Student: A phenylalanine lies near a proline and two arginines on the strands of our target, a 3-hydroxyacyl-[acyl-carrier-protein] dehydratase from Desulfoluna. The binder is a nanobody, numbered sequentially along its chain.

Target: MTATLSGVFCFDGADPLYEGHFPGNPVVPGSLVVEAFYKRLQEAGHAPIEAKNFRFRSFVPPGSYPYTVRCENGRAACRLFHGETPAVTGEMVLP

Starting nanobody: EVQLVESGGGLVQAGGSLRLSCVASGINVRFYALAWYRQPPGNERDWVATIGGDIPVYADSVKGRFTVSRDNAKNTLYLQMNSLEPEDTATYYCWDYQNEIWGQGTLVTVSS

In silico complex, binder last:
Amino acid sequence: MTATLSGVFCFDGADPLYEGHFPGNPVVPGSLVVEAFYKRLQEAGHAPIEAKNFRFRSFVPPGSYPYTVRCENGRAACRLFHGETPAVTGEMVLP
Amino acid sequence: EVQLVESGGGLVQAGGSLRLSCVASGINVRFYALAWYRQPPGNERDWVATIGGDIPVYADSVKGRFTVSRDNAKNTLYLQMNSLEPEDTATYYCWDYQNEIWGQGTLVTVSS
């Protein structure tokens, strides 16, 4: 198990829930971003128990976005990128 | 000490092809999200393509012409550039999202 993970998350643009906030300018709900990190950590063999300090620094339209996770000292630092800077940062508590 | 070293740039006529390489050390490209960016002369750096978890993503301006891939045995990221146009002229950079490291760049010049 590596201490780091990275990859690409895909958020489907066809979901009507994205359109309800900003018609014509859909935005991925923050809960779906947190859920994506949670599931990715489970796939890597972790058992995350809490999401903390997630900050949504810019809007995330539907699309595909690179992410990184760094696991250290019982915590997983999560970043989702829009361009070269993080659009979302946060952490997961690991047992 | 993560390092990324680009190569394969050069002068090519419009309509031609080039393949760029980015050799990585200090990381395993298999497990990392990596990207190609380019900086046209006198302009800001623009995103070109990303690959992560074997999922490629492309800027609209290069879709259908460029292909990003990697060779895990050689620890190398590739950018295959086809149907090149003069507006593709730029210095091309490799980027590692995890370590926030740029390569030194390789120049591509597309003549008309």

How do we judge its mutants?

Tutor: Each is compared with the parent, the best design so far. All structures and outcomes are inferred by computation, not measured.

Student: How does Gly53→Asn in CDR2 compare with the parent in affinity?

Tutor: It is predicted to fall short. Glycine grazes the target's Gly7, while asparagine also brushes Ser6, Val8 and Tyr67. The nanobody's Tyr37 replaces its Trp95 against the target's Glu84, and its Gln98 loses a backbone hydrogen bond to Arg79. The added bulk may shift the binder.

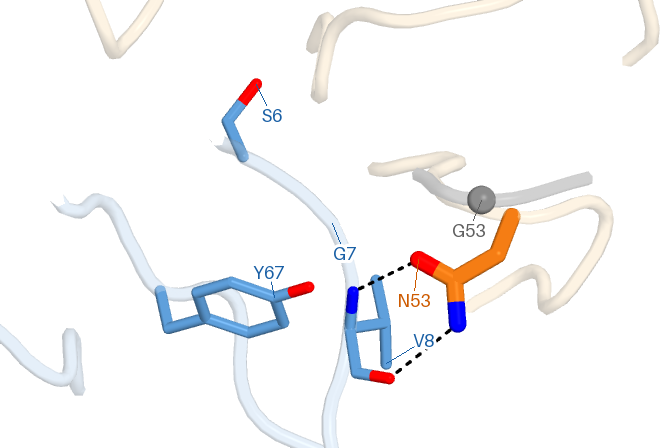
Gly53→Asn near Ser6, Gly7, Val8 and Tyr67, with the old residue gray, the new one orange and the target blue. The close-ups each come from a single predicted structure, whose polar contacts are dashed; a bond that most other predictions lack is treated as absent in the text.

Student: Does Gln98→Met in CDR3 leave binding unchanged?

Tutor: Yes, essentially, in the prediction. Methionine still rests on the target's Thr4 and Thr68. The hydrogen bond to Thr68 goes, but the backbone now bonds to Arg70 as well as Arg79. A similarly long, uncharged side chain seems to serve. We keep glutamine.

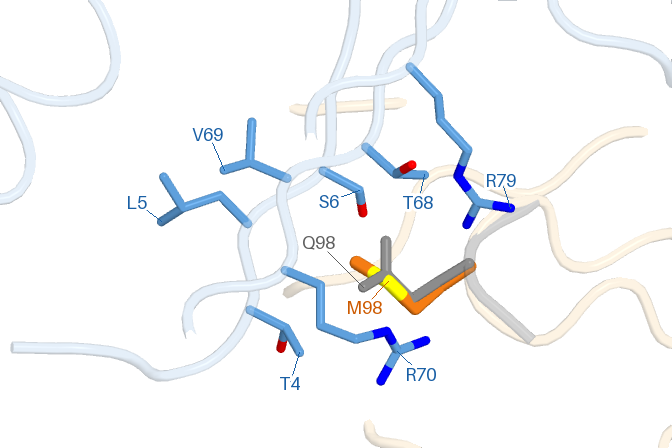
Gln98→Met with the target's Thr4, Thr68, Arg70 and Arg79.

Student: True or false: Ile55→Glu in CDR2 strengthens binding.

Tutor: False; predicted binding is far weaker. Isoleucine covers the target's Val8 and Cys10, whereas the mutant has no reliable placement. A charge probably suits that nonpolar patch poorly.

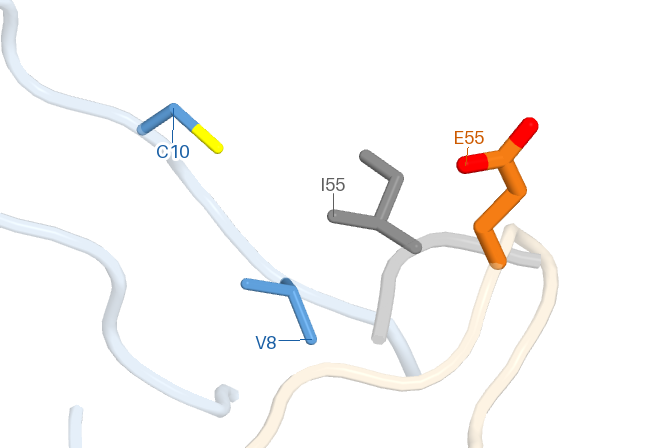
Ile55→Glu beside the target's Val8 and Cys10.

Student: Where does Gly52→Asp in CDR2 stand against the parent?

Tutor: Far below it in predicted affinity. Glycine lightly touches the target's Gly7 and Val8, and with aspartate no convincing complex emerges. There may be little room for a side chain, especially a charged one.

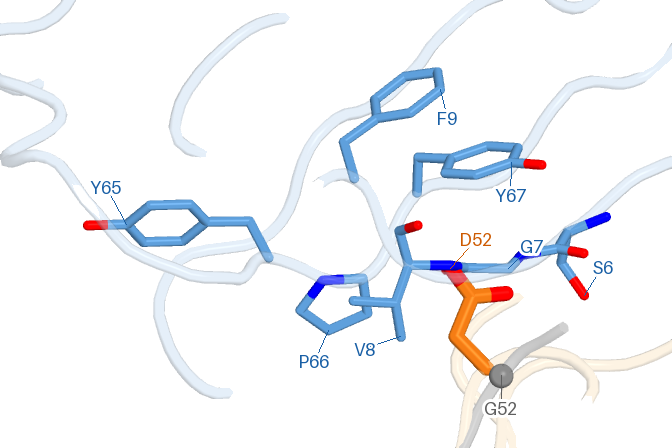
Gly52→Asp laid onto the parent's pose, near the target's Gly7, Val8 and Tyr67.

Student: Is binding the same after Tyr32→Ser in CDR1?

Tutor: No, predicted binding goes up. Tyrosine hydrogen-bonds to the target's Thr4, while serine only skims Ser6. The nanobody's Phe31 and Ala33 lose backbone bonds to Ser6, and Ala33 eases off Gly7, but its Gln98 gains a hydrogen bond to Arg79. Removing the ring may let CDR3 settle better, though the contacts hardly explain the gain. This mutant becomes the parent.

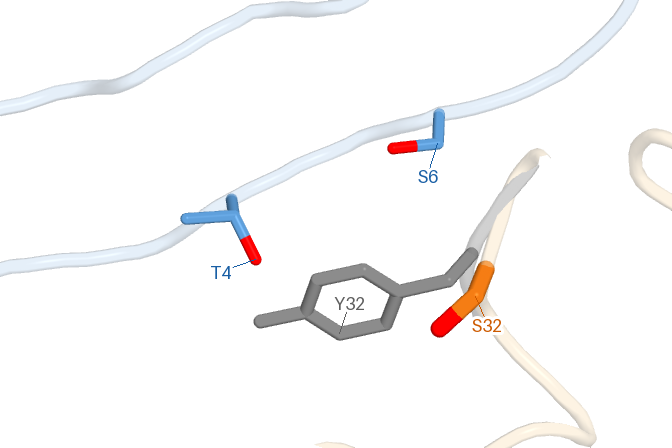
Tyr32→Ser beside the target's Thr4 and Ser6.

Student: True or false: Phe31→Glu in CDR1 with Tyr97→Phe in CDR3 improves binding.

Tutor: False; modelled binding drops sharply. In the parent, Phe31 grazes the target's Ser6, while Tyr97 lies against Pro66 and Phe81 and bonds to Arg79 through its backbone. The mutant cannot be placed with confidence, and either the new charge or the missing hydroxyl could be responsible.

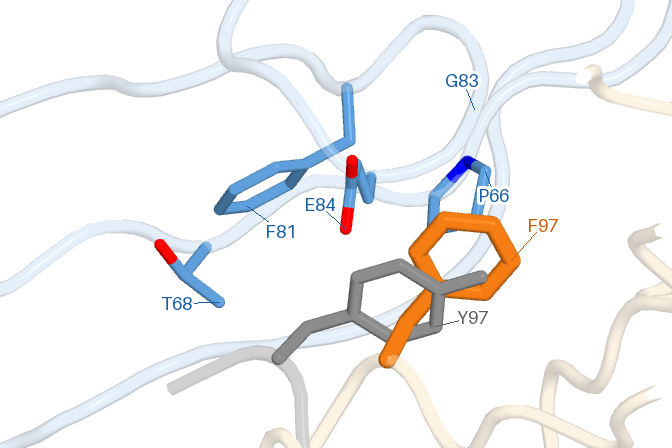
Tyr97→Phe near the target's Pro66, Thr68 and Phe81.

Student: How does Phe31→Lys together with Gly53→Asn compare?

Tutor: It is expected to fall far short. The original residues make only light contact, with the target's Ser6 and Gly7 respectively, yet the mutant has no dependable arrangement. Asparagine was already unfavorable alone, so we cannot single out lysine.

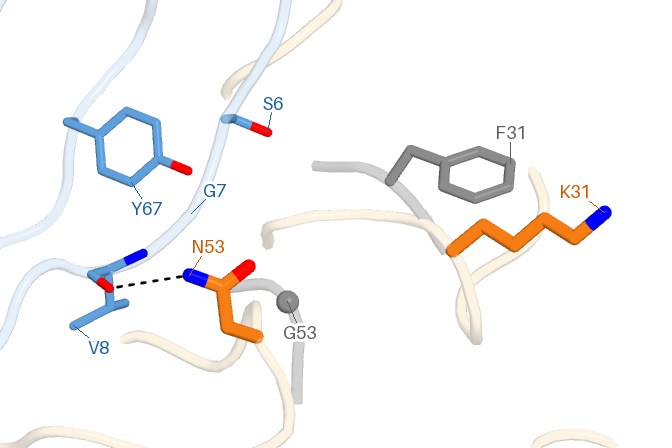
Gly53→Asn and Phe31→Lys with the target's Ser6, Gly7, Val8 and Tyr67.

Student: Do Ala33→Val in CDR1 and Thr50→Trp in CDR2 leave binding unchanged?

Tutor: No, computed binding goes down steeply. Alanine brushes the target's Ser6, Gly7 and Tyr67, and threonine sits against Pro66. With both enlarged, no clear binding mode remains. Crowding is plausible, from either or both.

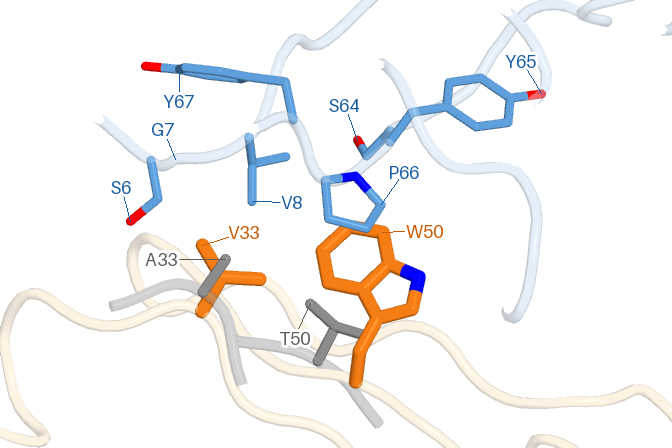
Thr50→Trp and Ala33→Val near the target's Ser6, Gly7, Pro66 and Tyr67.

Student: True or false: Gly53→Asn alone strengthens binding now that the parent carries Ser32.

Tutor: False; predicted binding gets much weaker. Where glycine skimmed the target's Gly7, asparagine forms a backbone-to-backbone hydrogen bond with Ser6, but the nanobody's Ile55 leaves Cys10. The new bond apparently cannot pay for a displaced loop.

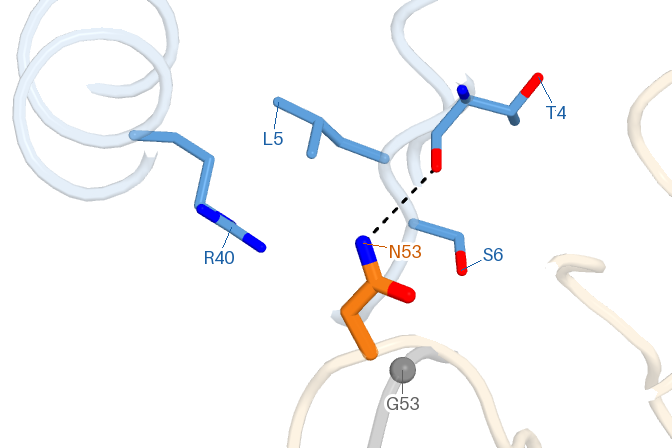
Gly53→Asn with the old binder laid onto the new pose, near the target's Thr4, Leu5, Ser6 and Arg40.

Student: How does Gly52→Lys with Glu100→Lys in CDR3 fare?

Tutor: Its predicted affinity is far below the parent's, with no trustworthy complex. The parent's Gly52 lies close to the target's Gly7 and Val8, and its Glu100 forms a salt bridge with Arg79. One lysine could crowd the strand and the other repel the arginine, but their effects are not separated.

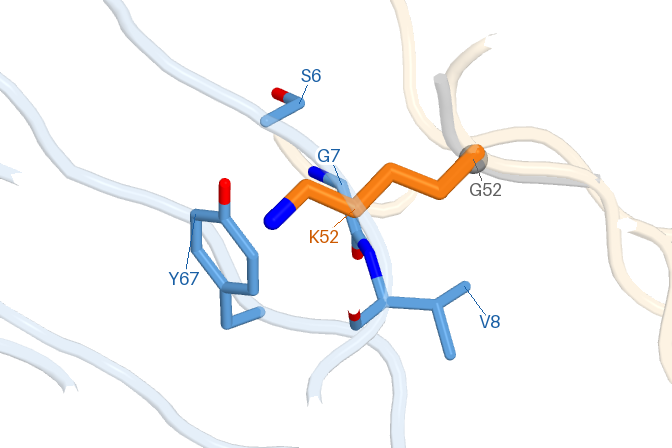
Gly52→Lys laid onto the parent's pose, near the target's Ser6, Gly7, Val8 and Tyr67.

Student: Does Ile55→Thr leave binding as it is?

Tutor: No, modelled binding falls a long way. Instead of covering the target's Val8 and Cys10, threonine just reaches Val8. The nanobody's Gln98 also loses hydrogen bonds to Arg79 and the Val69 backbone. Threonine is branched like isoleucine but smaller and polar, which again suggests this patch needs hydrocarbon.

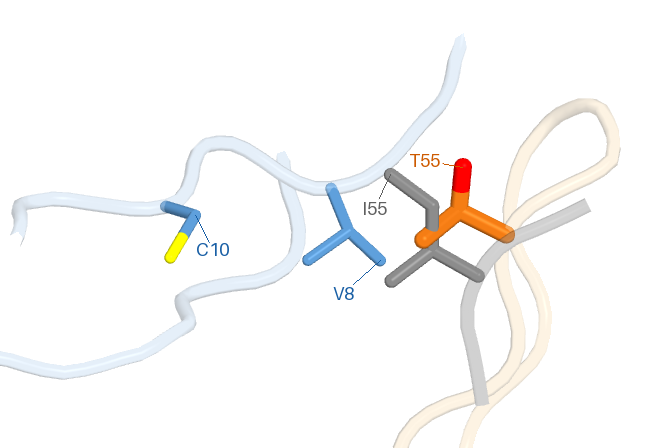
Ile55→Thr beside the target's Val8 and Cys10.

Student: True or false: Ile55→Val with Tyr97→Ala strengthens binding.

Tutor: False; binding is predicted to be much weaker, and the placement becomes uncertain. Both mutations trim nonpolar surface, one over the target's Val8 and Cys10, the other over Pro66 and Phe81. Losing the ring is the larger change, but neither is tested alone.

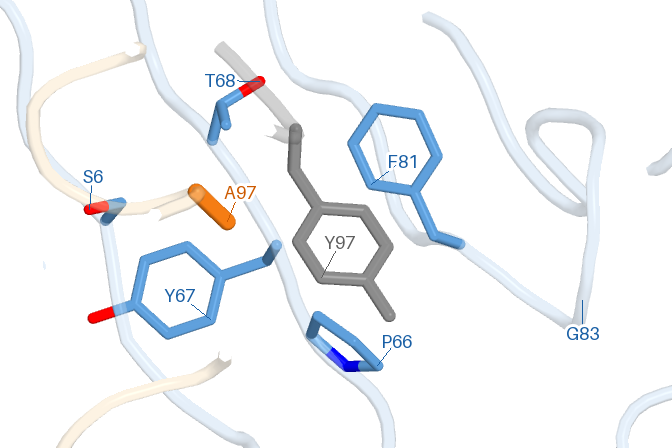
Tyr97→Ala near the target's Pro66, Thr68 and Phe81.

Student: How does Val57→Asp in CDR2 with Gln98→Leu compare with the parent?

Tutor: It trails far behind in predicted affinity. Aspartate keeps valine's contact with the target's Ser64 but loses Val8. Leucine rests on Thr4, Thr68 and Arg70, without glutamine's hydrogen bonds to Val69 and Arg79. The nanobody's Phe31 and Ala33 regain their bonds to Ser6, and Ala33 its contact with Gly7, yet this does not compensate. Either mutation could carry the cost.

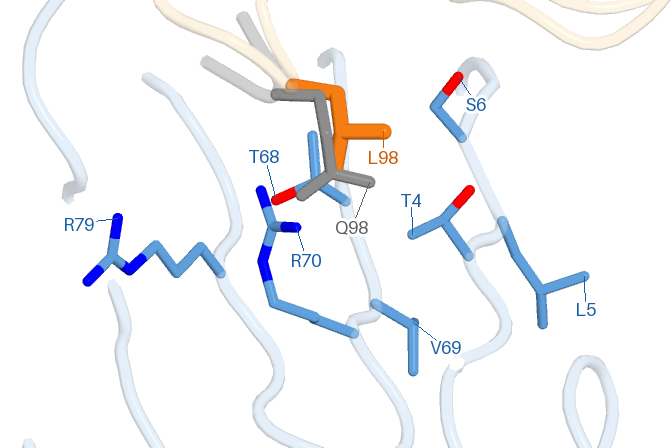
Gln98→Leu with the target's Thr4, Thr68, Val69, Arg70 and Arg79.

Student: Is binding unaffected by Asn99→Asp in CDR3?

Tutor: No, predicted binding drops greatly. Asparagine lightly touches the target's Arg70, so an acid might seem a natural partner, yet no credible complex forms. That slight contact does not explain the loss.

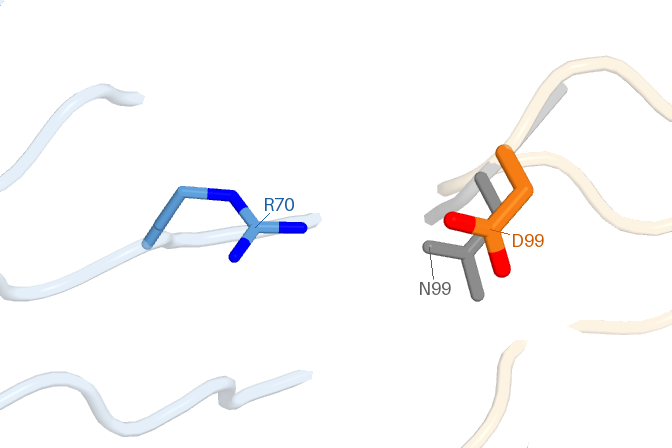
Asn99→Asp beside the target's Arg70.

Student: True or false: Gln98→Asp improves binding.

Tutor: False; computed binding is far weaker, with no settled arrangement. Glutamine lies across the target's Thr4 and Thr68 and bonds to Arg79 and the Val69 backbone. Aspartate is shorter, charged and unable to donate a side-chain hydrogen bond. Since methionine was tolerated earlier, reach and neutrality may matter most.

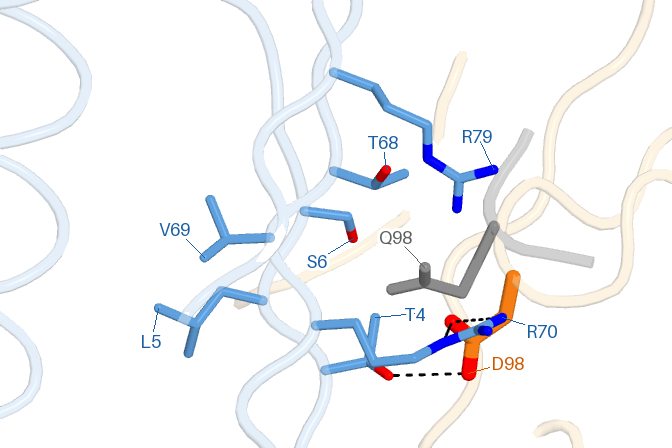
Gln98→Asp with the target's Thr4, Thr68, Val69 and Arg79.

Student: Where does Val57→Asp stand by itself?

Tutor: Far below the parent, by prediction. It again keeps the target's Ser64 and loses Val8. The same CDR1 contacts with Ser6 and Gly7 return, while the nanobody's Gln98 loses its backbone bond to Arg79. Aspartate alone thus suffices for a large loss, perhaps because its charge sits near the nonpolar patch.

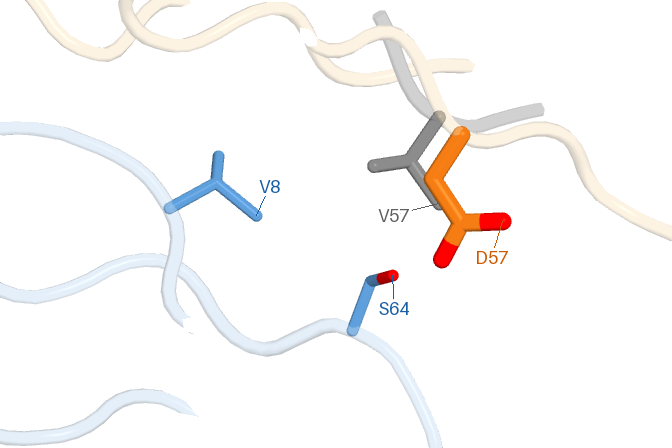
Val57→Asp beside the target's Val8 and Ser64.

Student: Do Phe31→Leu and Pro56→Leu in CDR2 leave binding unchanged?

Tutor: No, predicted binding rises. Leu31 grazes the target's Ser6 as phenylalanine did, and position 56 has no lasting target contact before or after. The nanobody's Val57 even loses Val8, so that contact seems dispensable. The contacts do not explain the gain; loop shape might, and neither mutation can take sole credit. Both enter the parent.

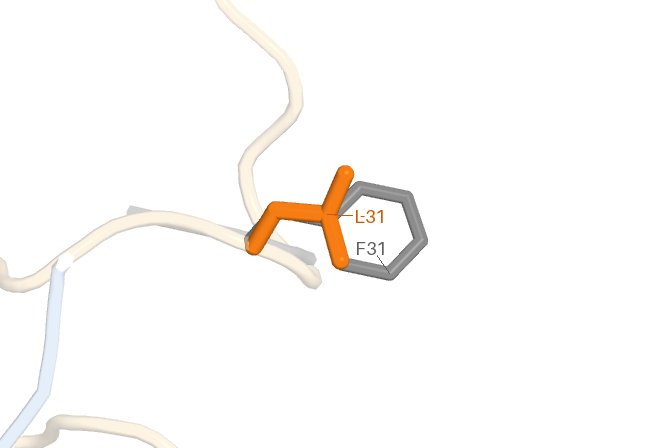
Phe31→Leu, with no target residue close enough to be drawn.

Student: True or false: Tyr97→Trp strengthens binding.

Tutor: False; modelled binding is much weaker. Tyrosine fits against the target's Pro66 and Phe81, whereas the tryptophan mutant finds no reliable fit. The larger ring system may not suit that space, or the hydroxyl may be missed.

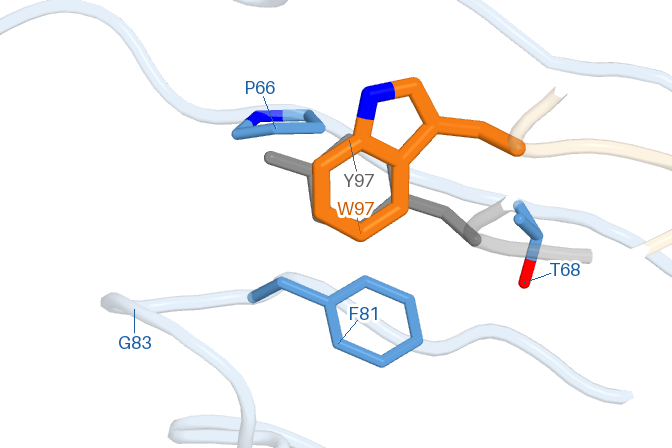
Tyr97→Trp near the target's Pro66, Thr68, Phe81 and Gly83.

Student: Which design is best overall?

Tutor: The one carrying Phe31→Leu, Tyr32→Ser and Pro56→Leu. It is predicted to bind far better than the starting nanobody, with moderate confidence in its interface.

Final nanobody: EVQLVESGGGLVQAGGSLRLSCVASGINVRLSALAWYRQPPGNERDWVATIGGDILVYADSVKGRFTVSRDNAKNTLYLQMNSLEPEDTATYYCWDYQNEIWGQGTLVTVSS

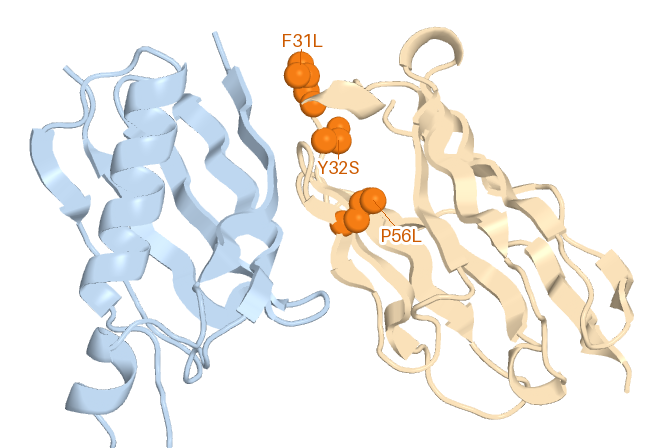
The final complex, with the target pale blue, the binder pale orange and the side chains that differ from the start as orange spheres.

Student: What does this target want from a binder?

Tutor: The predictions favor nonpolar cover for two target patches: the binder's Ile55 on Val8 and Cys10, and its Tyr97 on Pro66 and Phe81. Position 98 appears to need a long, uncharged side chain across Thr4 and Thr68; the final glutamine also hydrogen-bonds to Ser6 and the Leu5 and Val69 backbones.

Around these, the binder's Ala33 meets Ser6 and Gly7, Thr50 meets Pro66, Val57 meets Ser64, and Asn99 bonds to Arg70. Its Trp95 and framework Trp102 flank the target's Glu84, whose backbone bonds to framework Tyr37.

The predictions also favor glycine at binder positions 52 and 53, a small serine at 32, and leucines at 31 and 56 as a pair. They argue against threonine at 55, tryptophan at 97, and acids at 52, 55, 57, 98 or 99, even where a target arginine is close by.